User: The target is a Streptomyces protein from peptidase inhibitor family I36, possibly a single domain of it. The binder is a nanobody, numbered sequentially along its chain.

Target: MAGPATADSSGASAAECPPGGSLCLYEGTDFTGERFTVSSLGPGGVCVSLVDHGWGDRARSAINTHSGHAAMFLNDDCLGGPYQVPGNSSLADFGSFVPKSVWVPAD

Starting binder: EVQLVESGGGLVQPGGSLRLSCAASGGTSSDNRMGWFRQAPGKEREFVAAINTGNGKTAYADSVKGRFTISADNSKNTAYLQMNSLKPEDTAVYYCAKYDAAGNLDWGQGTLVTVSS

Predicted complex (target, then binder):
Amino acid sequence: MAGPATADSSGASAAECPPGGSLCLYEGTDFTGERFTVSSLGPGGVCVSLVDHGWGDRARSAINTHSGHAAMFLNDDCLGGPYQVPGNSSLADFGSFVPKSVWVPAD
Amino acid sequence: EVQLVESGGGLVQPGGSLRLSCAASGGTSSDNRMGWFRQAPGKEREFVAAINTGNGKTAYADSVKGRFTISADNSKNTAYLQMNSLKPEDTAVYYCAKYDAAGNLDWGQGTLVTVSS
Repeated sequence: MAGPATADSSGASAAECPPGGSLCLYEGTDFTGERFTVSSLGPGGVCVSLVDHGWGDRARSAINTHSGHAAMFLNDDCLGGPYQVPGNSSLADFGSFVPKSVWVPAD
Repeated sequence: EVQLVESGGGLVQPGGSLRLSCAASGGTSSDNRMGWFRQAPGKEREFVAAINTGNGKTAYADSVKGRFTISADNSKNTAYLQMNSLKPEDTAVYYCAKYDAAGNLDWGQGTLVTVSS
């Protein structure tokens, strides 16, 4: 069961990831292309299905502005991982890994 | 506090098979996910396979699909990794892992698998 979360897709603003508690997924490597942003709205971390938001095959890089780690997974229910994005860090190229869900910490 | 004990590692020739076991004991966990990771010398630890013991769903890294099978025996709190058609590139220390309530992974001590002629 997924907890409260916000997720949206933004056009073209590839380098800008909101500070202070967002996981930003980018369609291109090196933080290029369309952006999808995930944050936890509650006191705990949350699993969010990218498939449910039309992003199941799209993410290729990420920026994590949470202070804690975020995690990416092969399936849409946070199974098949984690492939972590450390807090206040980024991954410019996922290689062959294409996430279908993510877990983000609370802020 | 959960404890994870791996067994079943060893030396095997290419094309051979091994079965790894991971027995979980102690602690209280609300998370049903268990998995296997591996780390070859000089490389980062990588995901191999995972199972949700509550509903039986599985996930595999592309490099092992069709060759490795993860399963669980809930009566023994044990997950298994059946590794078939082993290749030299599968050589690594294999780690069992389980999620804790805060979303971190608890790790076993690892079991070495060497695939070499």

Where is the site?

Expert: It centres on the target's N75–P82 loop and neighbouring strands, which the nanobody meets with its CDR loops and some framework. All structures and effects here are computed by prediction, not measured. Each step mutates the best binder so far, the parent sequence, and is compared with it.

User: The binder's Y99, in CDR3, rests against the target's F73 and P82. Does Y99→K make a better or a worse binder?

Expert: A much worse one, by prediction, with no reliable placement on the target. Lysine probably makes a poor substitute for an aromatic ring beside these nonpolar residues.

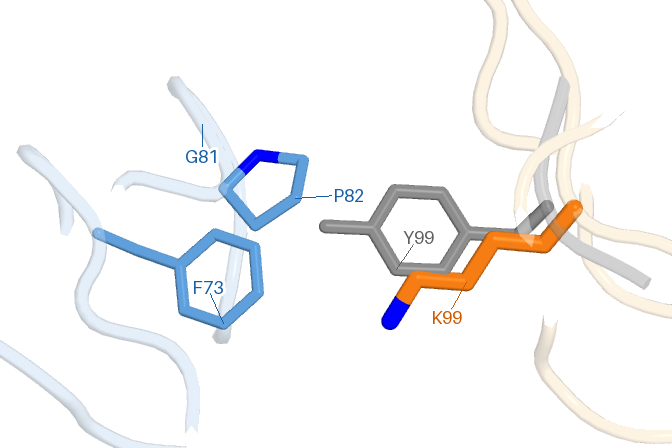
Y99→K overlaid on the parent's pose near F73, G81 and P82, with the old side chain gray, the new one orange and target residues blue. In every panel, a dashed line is a polar contact in that particular model; the discussion ignores those that don't recur across predictions.

User: L105, also in CDR3, lies against the target's P82. Is the interaction likely to be reinforced by L105→K?

Expert: No, it is likely left as is, so the parent stays. K105 still meets P82, perhaps through its hydrocarbon stem. Added contacts elsewhere, with the target's D77 and G80, bring no net gain.

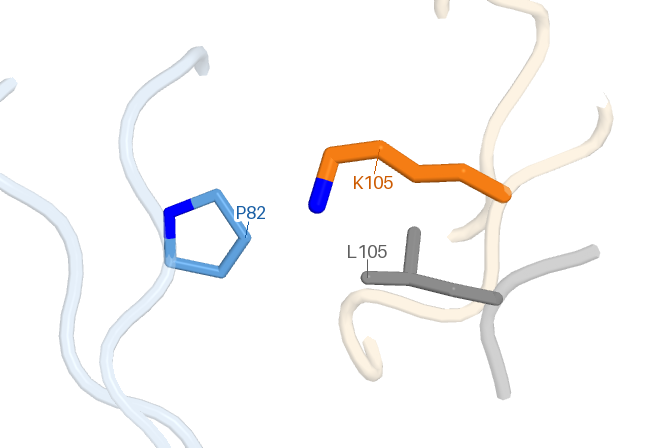
L105→K beside the target's P82.

User: In CDR2, I51 grazes the target's L79 and N52 sits against it, while A102 in CDR3 brushes the target's W103. How do I51→V, N52→S and A102→E look for binding?

Expert: Poor; predicted binding deteriorates, and the complex is uncertain. Smaller side chains may cover L79 less well, or glutamate may suit the tryptophan badly, but the effects can't be separated.

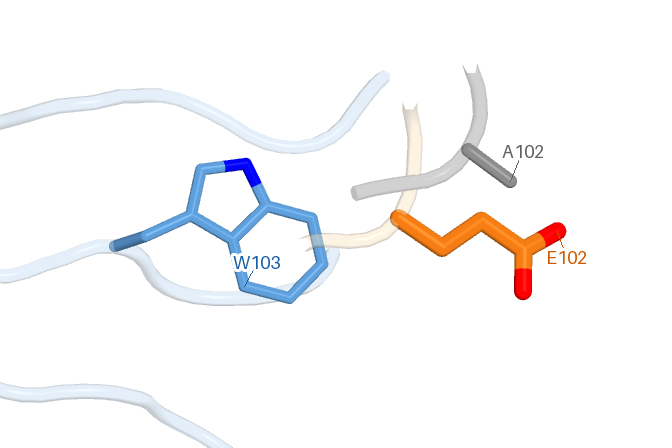
A102→E near the target's W103.

User: A59 in CDR2 touches the target's L79. Assess whether A59→F, together with A102→W beside the target's W103, damages binding.

Expert: It does; predicted binding suffers, and no dependable arrangement emerges. Either large ring could crowd a spot that suits alanine.

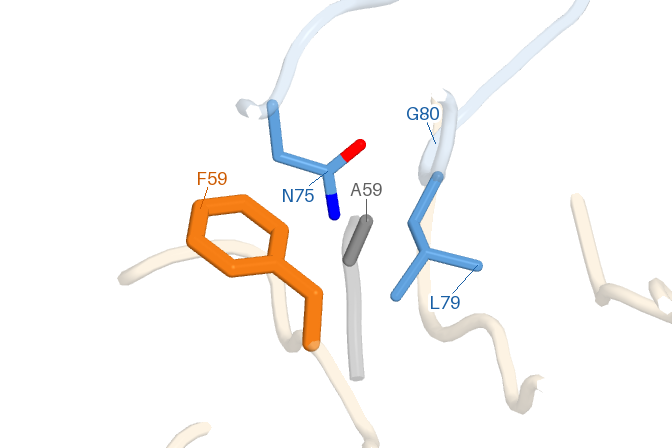
A59→F near the target's N75, L79 and G80.

User: Does A59→M alone, at that same contact with L79, make a better or a worse binder?

Expert: A worse one is predicted, again without a trustworthy pose. Methionine is nonpolar and flexible, so the likely problem is its size.

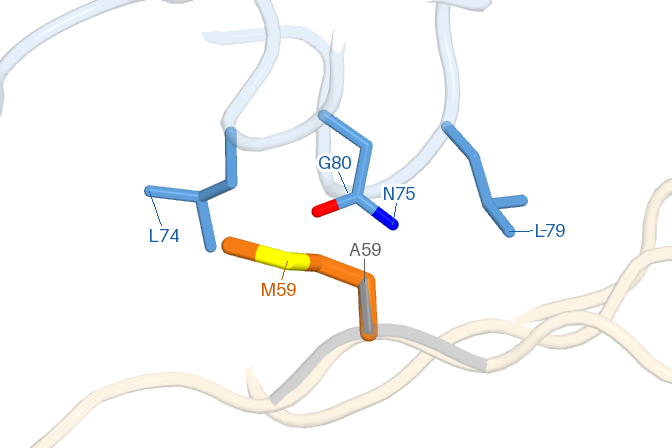
A59→M overlaid on the parent's pose near the target's L74, N75, L79 and G80.

User: In CDR2, K57 skims the target's D77 and L79, and T58 makes a backbone hydrogen bond with its N75. Are K57→I and T58→N, plus Y99→G beside F73 and P82, likely to reinforce the interaction?

Expert: No, it is likely undermined severely, and the binder's position is unresolved. Losing the tyrosine is a plausible cause, given the lysine result, though the CDR2 mutations may contribute.

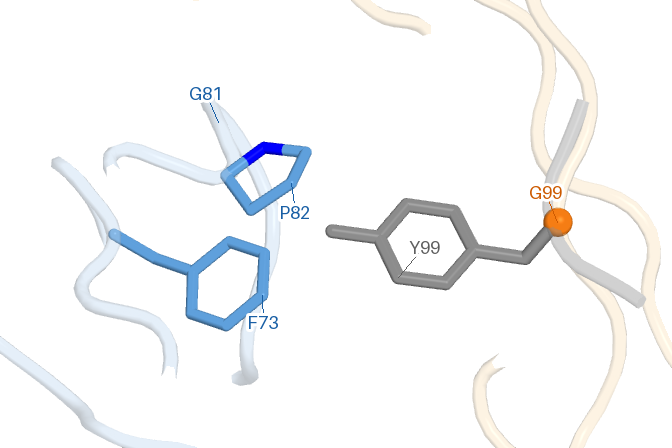
Y99→G overlaid on the parent's pose near the target's F73, G81 and P82.

User: R33 in CDR1 hydrogen-bonds to the target's C78 backbone and leans on L79. How does R33→W look, with K57→L and A102→T at their light contacts?

Expert: Very poor; predicted binding falls sharply, with no convincing complex. Two positive charges disappear near the target's acidic D77, which may matter, but no single mutation can be blamed.

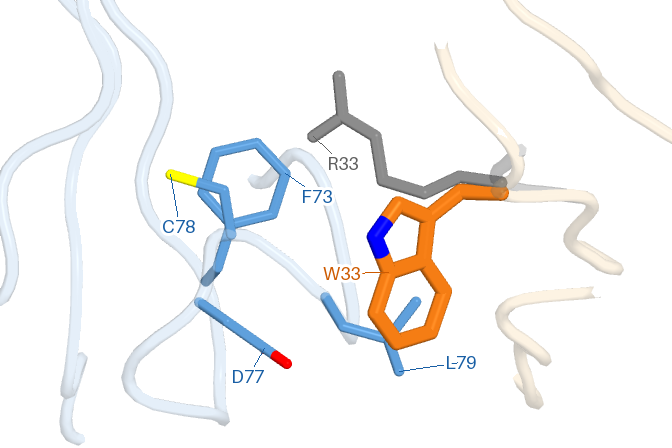
R33→W overlaid on the parent's pose near the target's F73, D77, C78 and L79.

User: A50 in CDR2 also touches the target's L79. Assess whether A50→R damages binding.

Expert: It does, heavily, in the prediction, and no clear pose remains. A long, charged side chain probably cannot fit where a methyl group meets the leucine.

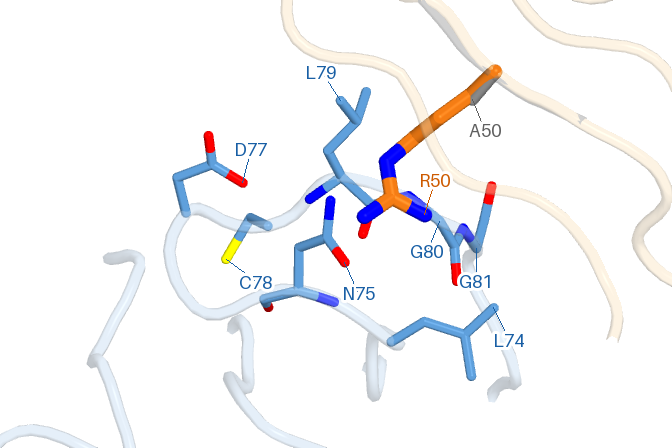
A50→R overlaid on the parent's pose near the target's L74, N75 and D77 through G81.

User: A101 in CDR3 has no consistent contact with the target. Does A101→P make a better or a worse binder?

Expert: A better one, by prediction, and it becomes the parent sequence. P101 nestles against the target's C78 and W103. The binder's R33 gains a salt bridge and a hydrogen bond to the backbone at D77, which K57 also contacts, while Y99 leaves P82. Proline likely supplies a compact nonpolar surface and stiffens CDR3.

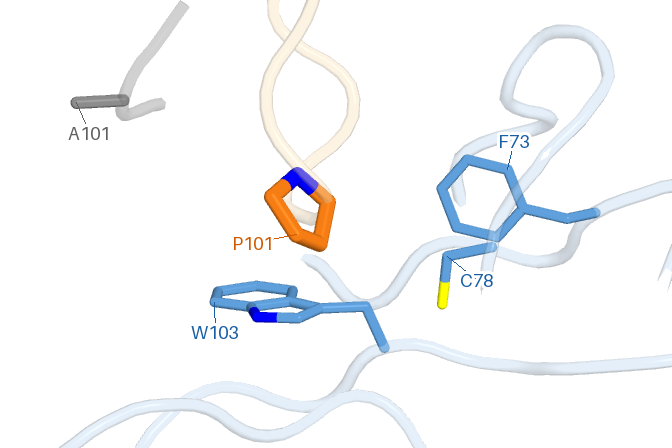
A101→P near the target's F73, C78 and W103, with the old binder overlaid on the new pose.

User: With P101 against C78 and W103, A102 now touches that tryptophan too, and its backbone hydrogen-bonds to the target's H69 and Q84. L105 still meets P82. Are P101→N, A102→L and L105→V likely to reinforce the interaction?

Expert: No, it is likely undermined. V105 keeps P82 and Y99 returns to it, but N101 and L102 only graze the target's W103, and those backbone bonds go. The proline–alanine pair probably fits this surface more closely.

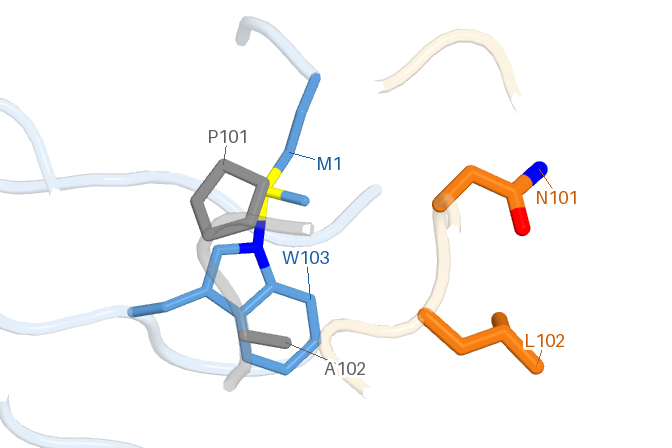
P101→N and A102→L with the target's M1 and W103, the old binder overlaid on the new pose.

User: N32 in CDR1 makes no lasting contact, G103 in CDR3 brushes the target's P82 and Q84, and L105 lies against P82. How do N32→R, G103→L and L105→F look?

Expert: Very promising: predicted binding improves greatly, and all three enter the parent sequence. L103 settles against the target's A71, F73, P82 and Q84. R32 still has no regular partner, F105 only skims P82, and the binder's R33 and F37 ease off C78 and G81. Leucine filling a largely nonpolar patch is the likeliest explanation, although this step doesn't isolate it.

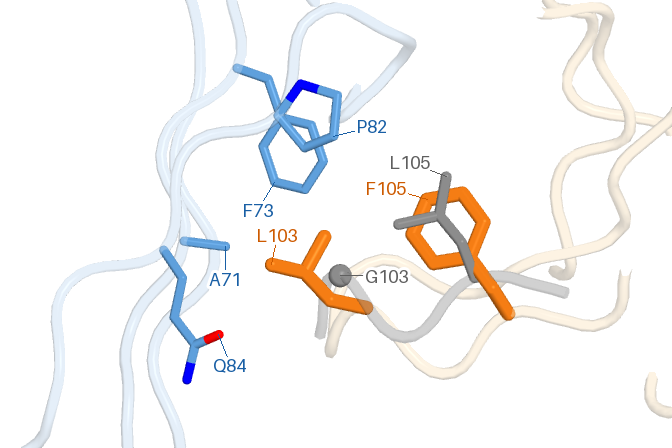
G103→L and L105→F near the target's A71, F73, P82 and Q84.

User: Assess whether L103→F, replacing the leucine on that patch, damages binding.

Expert: It does; predicted binding suffers badly. The ring contacts the target's H69, A71 and W103, leaving F73, P82 and Q84. The binder's P101 also loses C78, and A102 loses its bond to H69. The patch seems to need leucine's shape as well as its hydrophobicity.

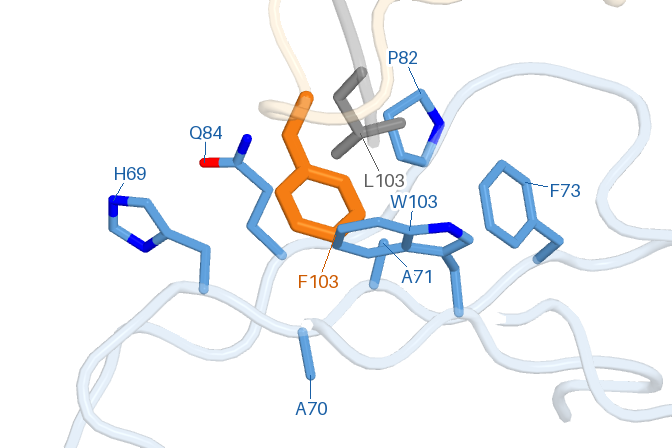
L103→F among the target's H69, A70, A71, F73, P82, Q84 and W103.

User: N55 in CDR2 hydrogen-bonds to the target's D77, while A102 bonds through its backbone to H69 and touches W103. Do N55→P and A102→P make a better or a worse binder?

Expert: A far worse one is predicted. Both hydrogen bonds vanish, though P102 still touches the tryptophan. P101 comes away from C78 and W103, and the binder's L103 trades F73 for H69. Proline lacks a backbone NH and restricts loop shape, so either mutation could be disruptive.

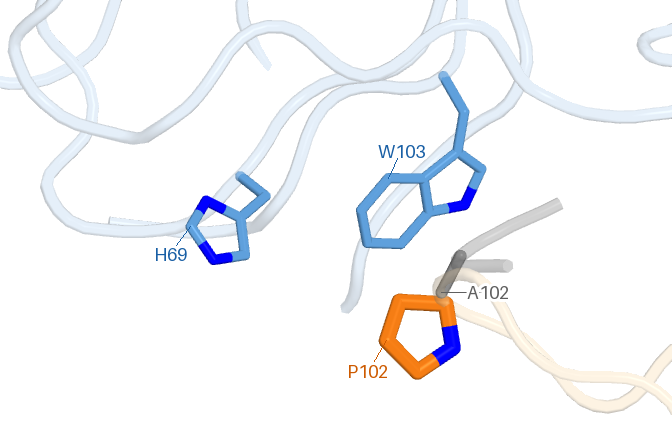
A102→P beside the target's H69 and W103.

User: A50 touches the target's L79, P101 its C78 and W103, and L103 the patch around F73. Are A50→Q, P101→M and L103→Q likely to reinforce the interaction?

Expert: No, it is likely undermined drastically, leaving no credible pose. Glutamine brings polar groups to nonpolar contacts and methionine gives up proline's rigidity; any of these could contribute.

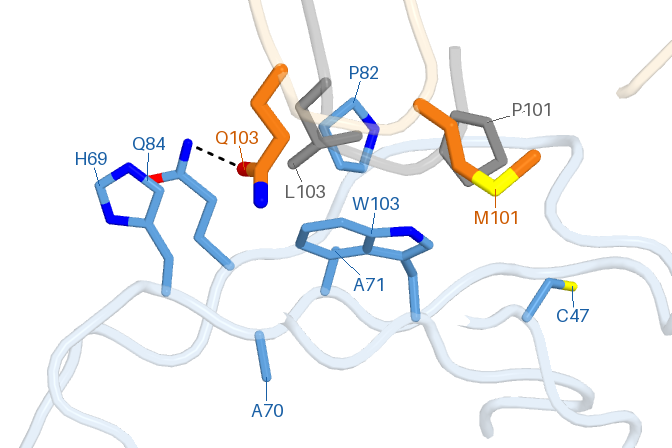
L103→Q and P101→M near the target's C47, H69, A71, P82, Q84 and W103.

User: R33 now holds the target's D77 and touches L79, Y99 hydrogen-bonds to the G80 backbone, and L103 covers its patch. How do R33→N, Y99→W and L103→G look?

Expert: Very poor; modelled binding deteriorates steeply. N33 keeps L79 and bonds to the C78 backbone, but the binder's 33, 52 and 57 all let go of D77. W99 meets P82 without the G80 bond, and G103 scarcely reaches Q84. Releasing D77 and emptying the patch probably both cost something.

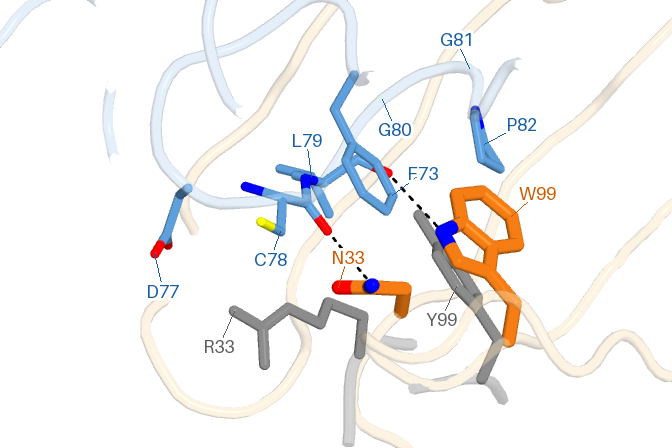
R33→N and Y99→W near the target's F73 and D77 through P82.

User: Assess whether R33→W and P101→F damage binding, replacing the arginine at D77 and L79 and the proline at C78 and W103.

Expert: They do; predicted binding suffers greatly, and the placement becomes unreliable. The salt bridge is no longer possible, and the bulky rings may crowd the target's loop.

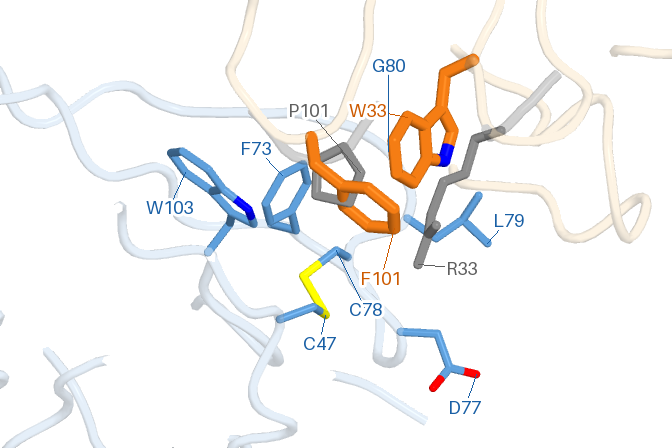
P101→F and R33→W near the target's C47, F73, D77 through G80, and W103.

User: A59 now touches the target's N75 and L79. Does A59→R, with R33→I at the D77 and L79 contact, make a better or a worse binder?

Expert: A much worse one, in the prediction. R59 keeps both neighbours and I33 keeps L79, but the binder's 33, 52 and 55 lose their hydrogen bonds to D77. A new salt bridge from K57 to D77 apparently cannot compensate, and bulk at 59 may add strain.

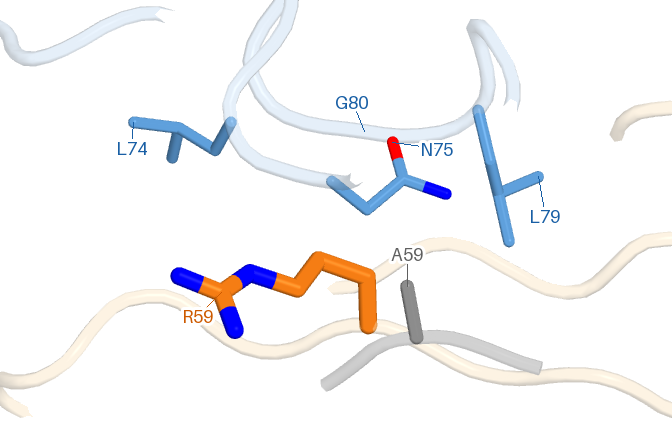
A59→R near the target's L74, N75, L79 and G80.

User: L103 covers the target's A71, F73, P82 and Q84, while F105 just brushes P82. Are L103→G and F105→I likely to reinforce the interaction?

Expert: No, it is likely weakened a great deal. I105 sits closer against P82, but G103 only skims P82 and Q84. Uncovering the patch probably outweighs anything gained at 105.

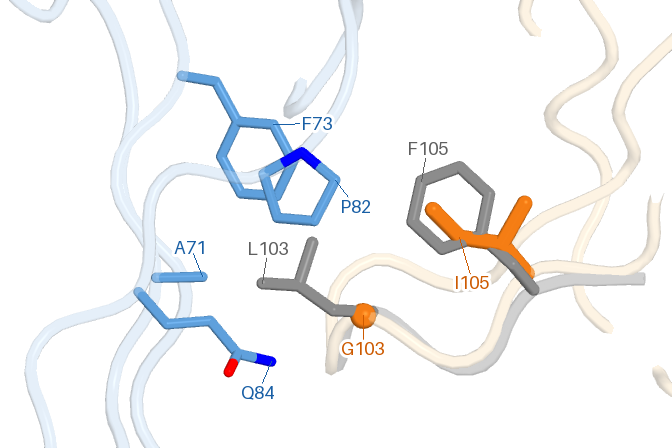
L103→G and F105→I near the target's A71, F73, P82 and Q84.

User: I51 grazes the target's L79, and N52 now hydrogen-bonds to D77. How do I51→F and N52→V look?

Expert: Promising: predicted binding improves, and both join the parent sequence. V52 rests against L79, which F51 hardly touches. K57 forms a salt bridge with D77 as R33 gives one up, and F37 meets P82, while N55 loses its D77 bond and A50 its L79 contact. Valine plausibly suits the leucine better, but the credit can't be divided.

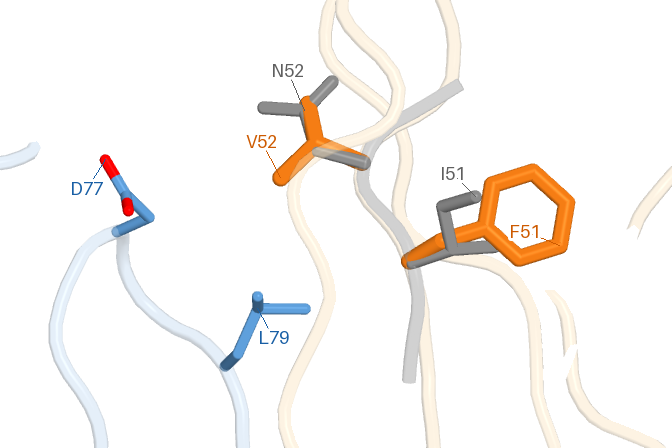
N52→V and I51→F near the target's D77 and L79.

User: Which design is best overall?

Expert: It is this one: EVQLVESGGGLVQPGGSLRLSCAASGGTSSDRRMGWFRQAPGKEREFVAAFVTGNGKTAYADSVKGRFTISADNSKNTAYLQMNSLKPEDTAVYYCAKYDPALNFDWGQGTLVTVSS

It carries N32→R, I51→F, N52→V, A101→P, G103→L and L105→F. Its modelled interface is confident, and it is predicted to bind far better than the start.

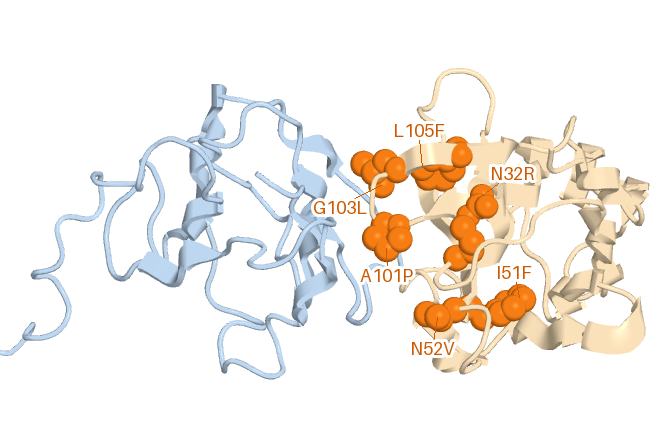
The final complex, with the target pale blue, the binder pale orange and side chains that differ from the start as orange spheres.

User: What does this target want from a binder?

Expert: The predictions favor a closely fitted CDR3: proline at 101 against the target's C78 and W103, alanine at 102 with its backbone bonded to H69, and leucine at 103 on A71, F73, P82 and Q84. Position 105 seems more tolerant.

Around the target's L79, they favor compact nonpolar side chains such as V52 and A59. Next to these, R33 hydrogen-bonds to the D77 and C78 backbone and K57 pairs with D77's charge, while framework F37 and F47 meet P82 and G80.

They disfavor enlarging A50 or A59, swapping the binder's L103 for phenylalanine or glycine, and replacing Y99, even though it is not a main contact in the final model. Every replacement of R33 or A102 also fares worse, but always alongside other mutations, so that evidence is less direct.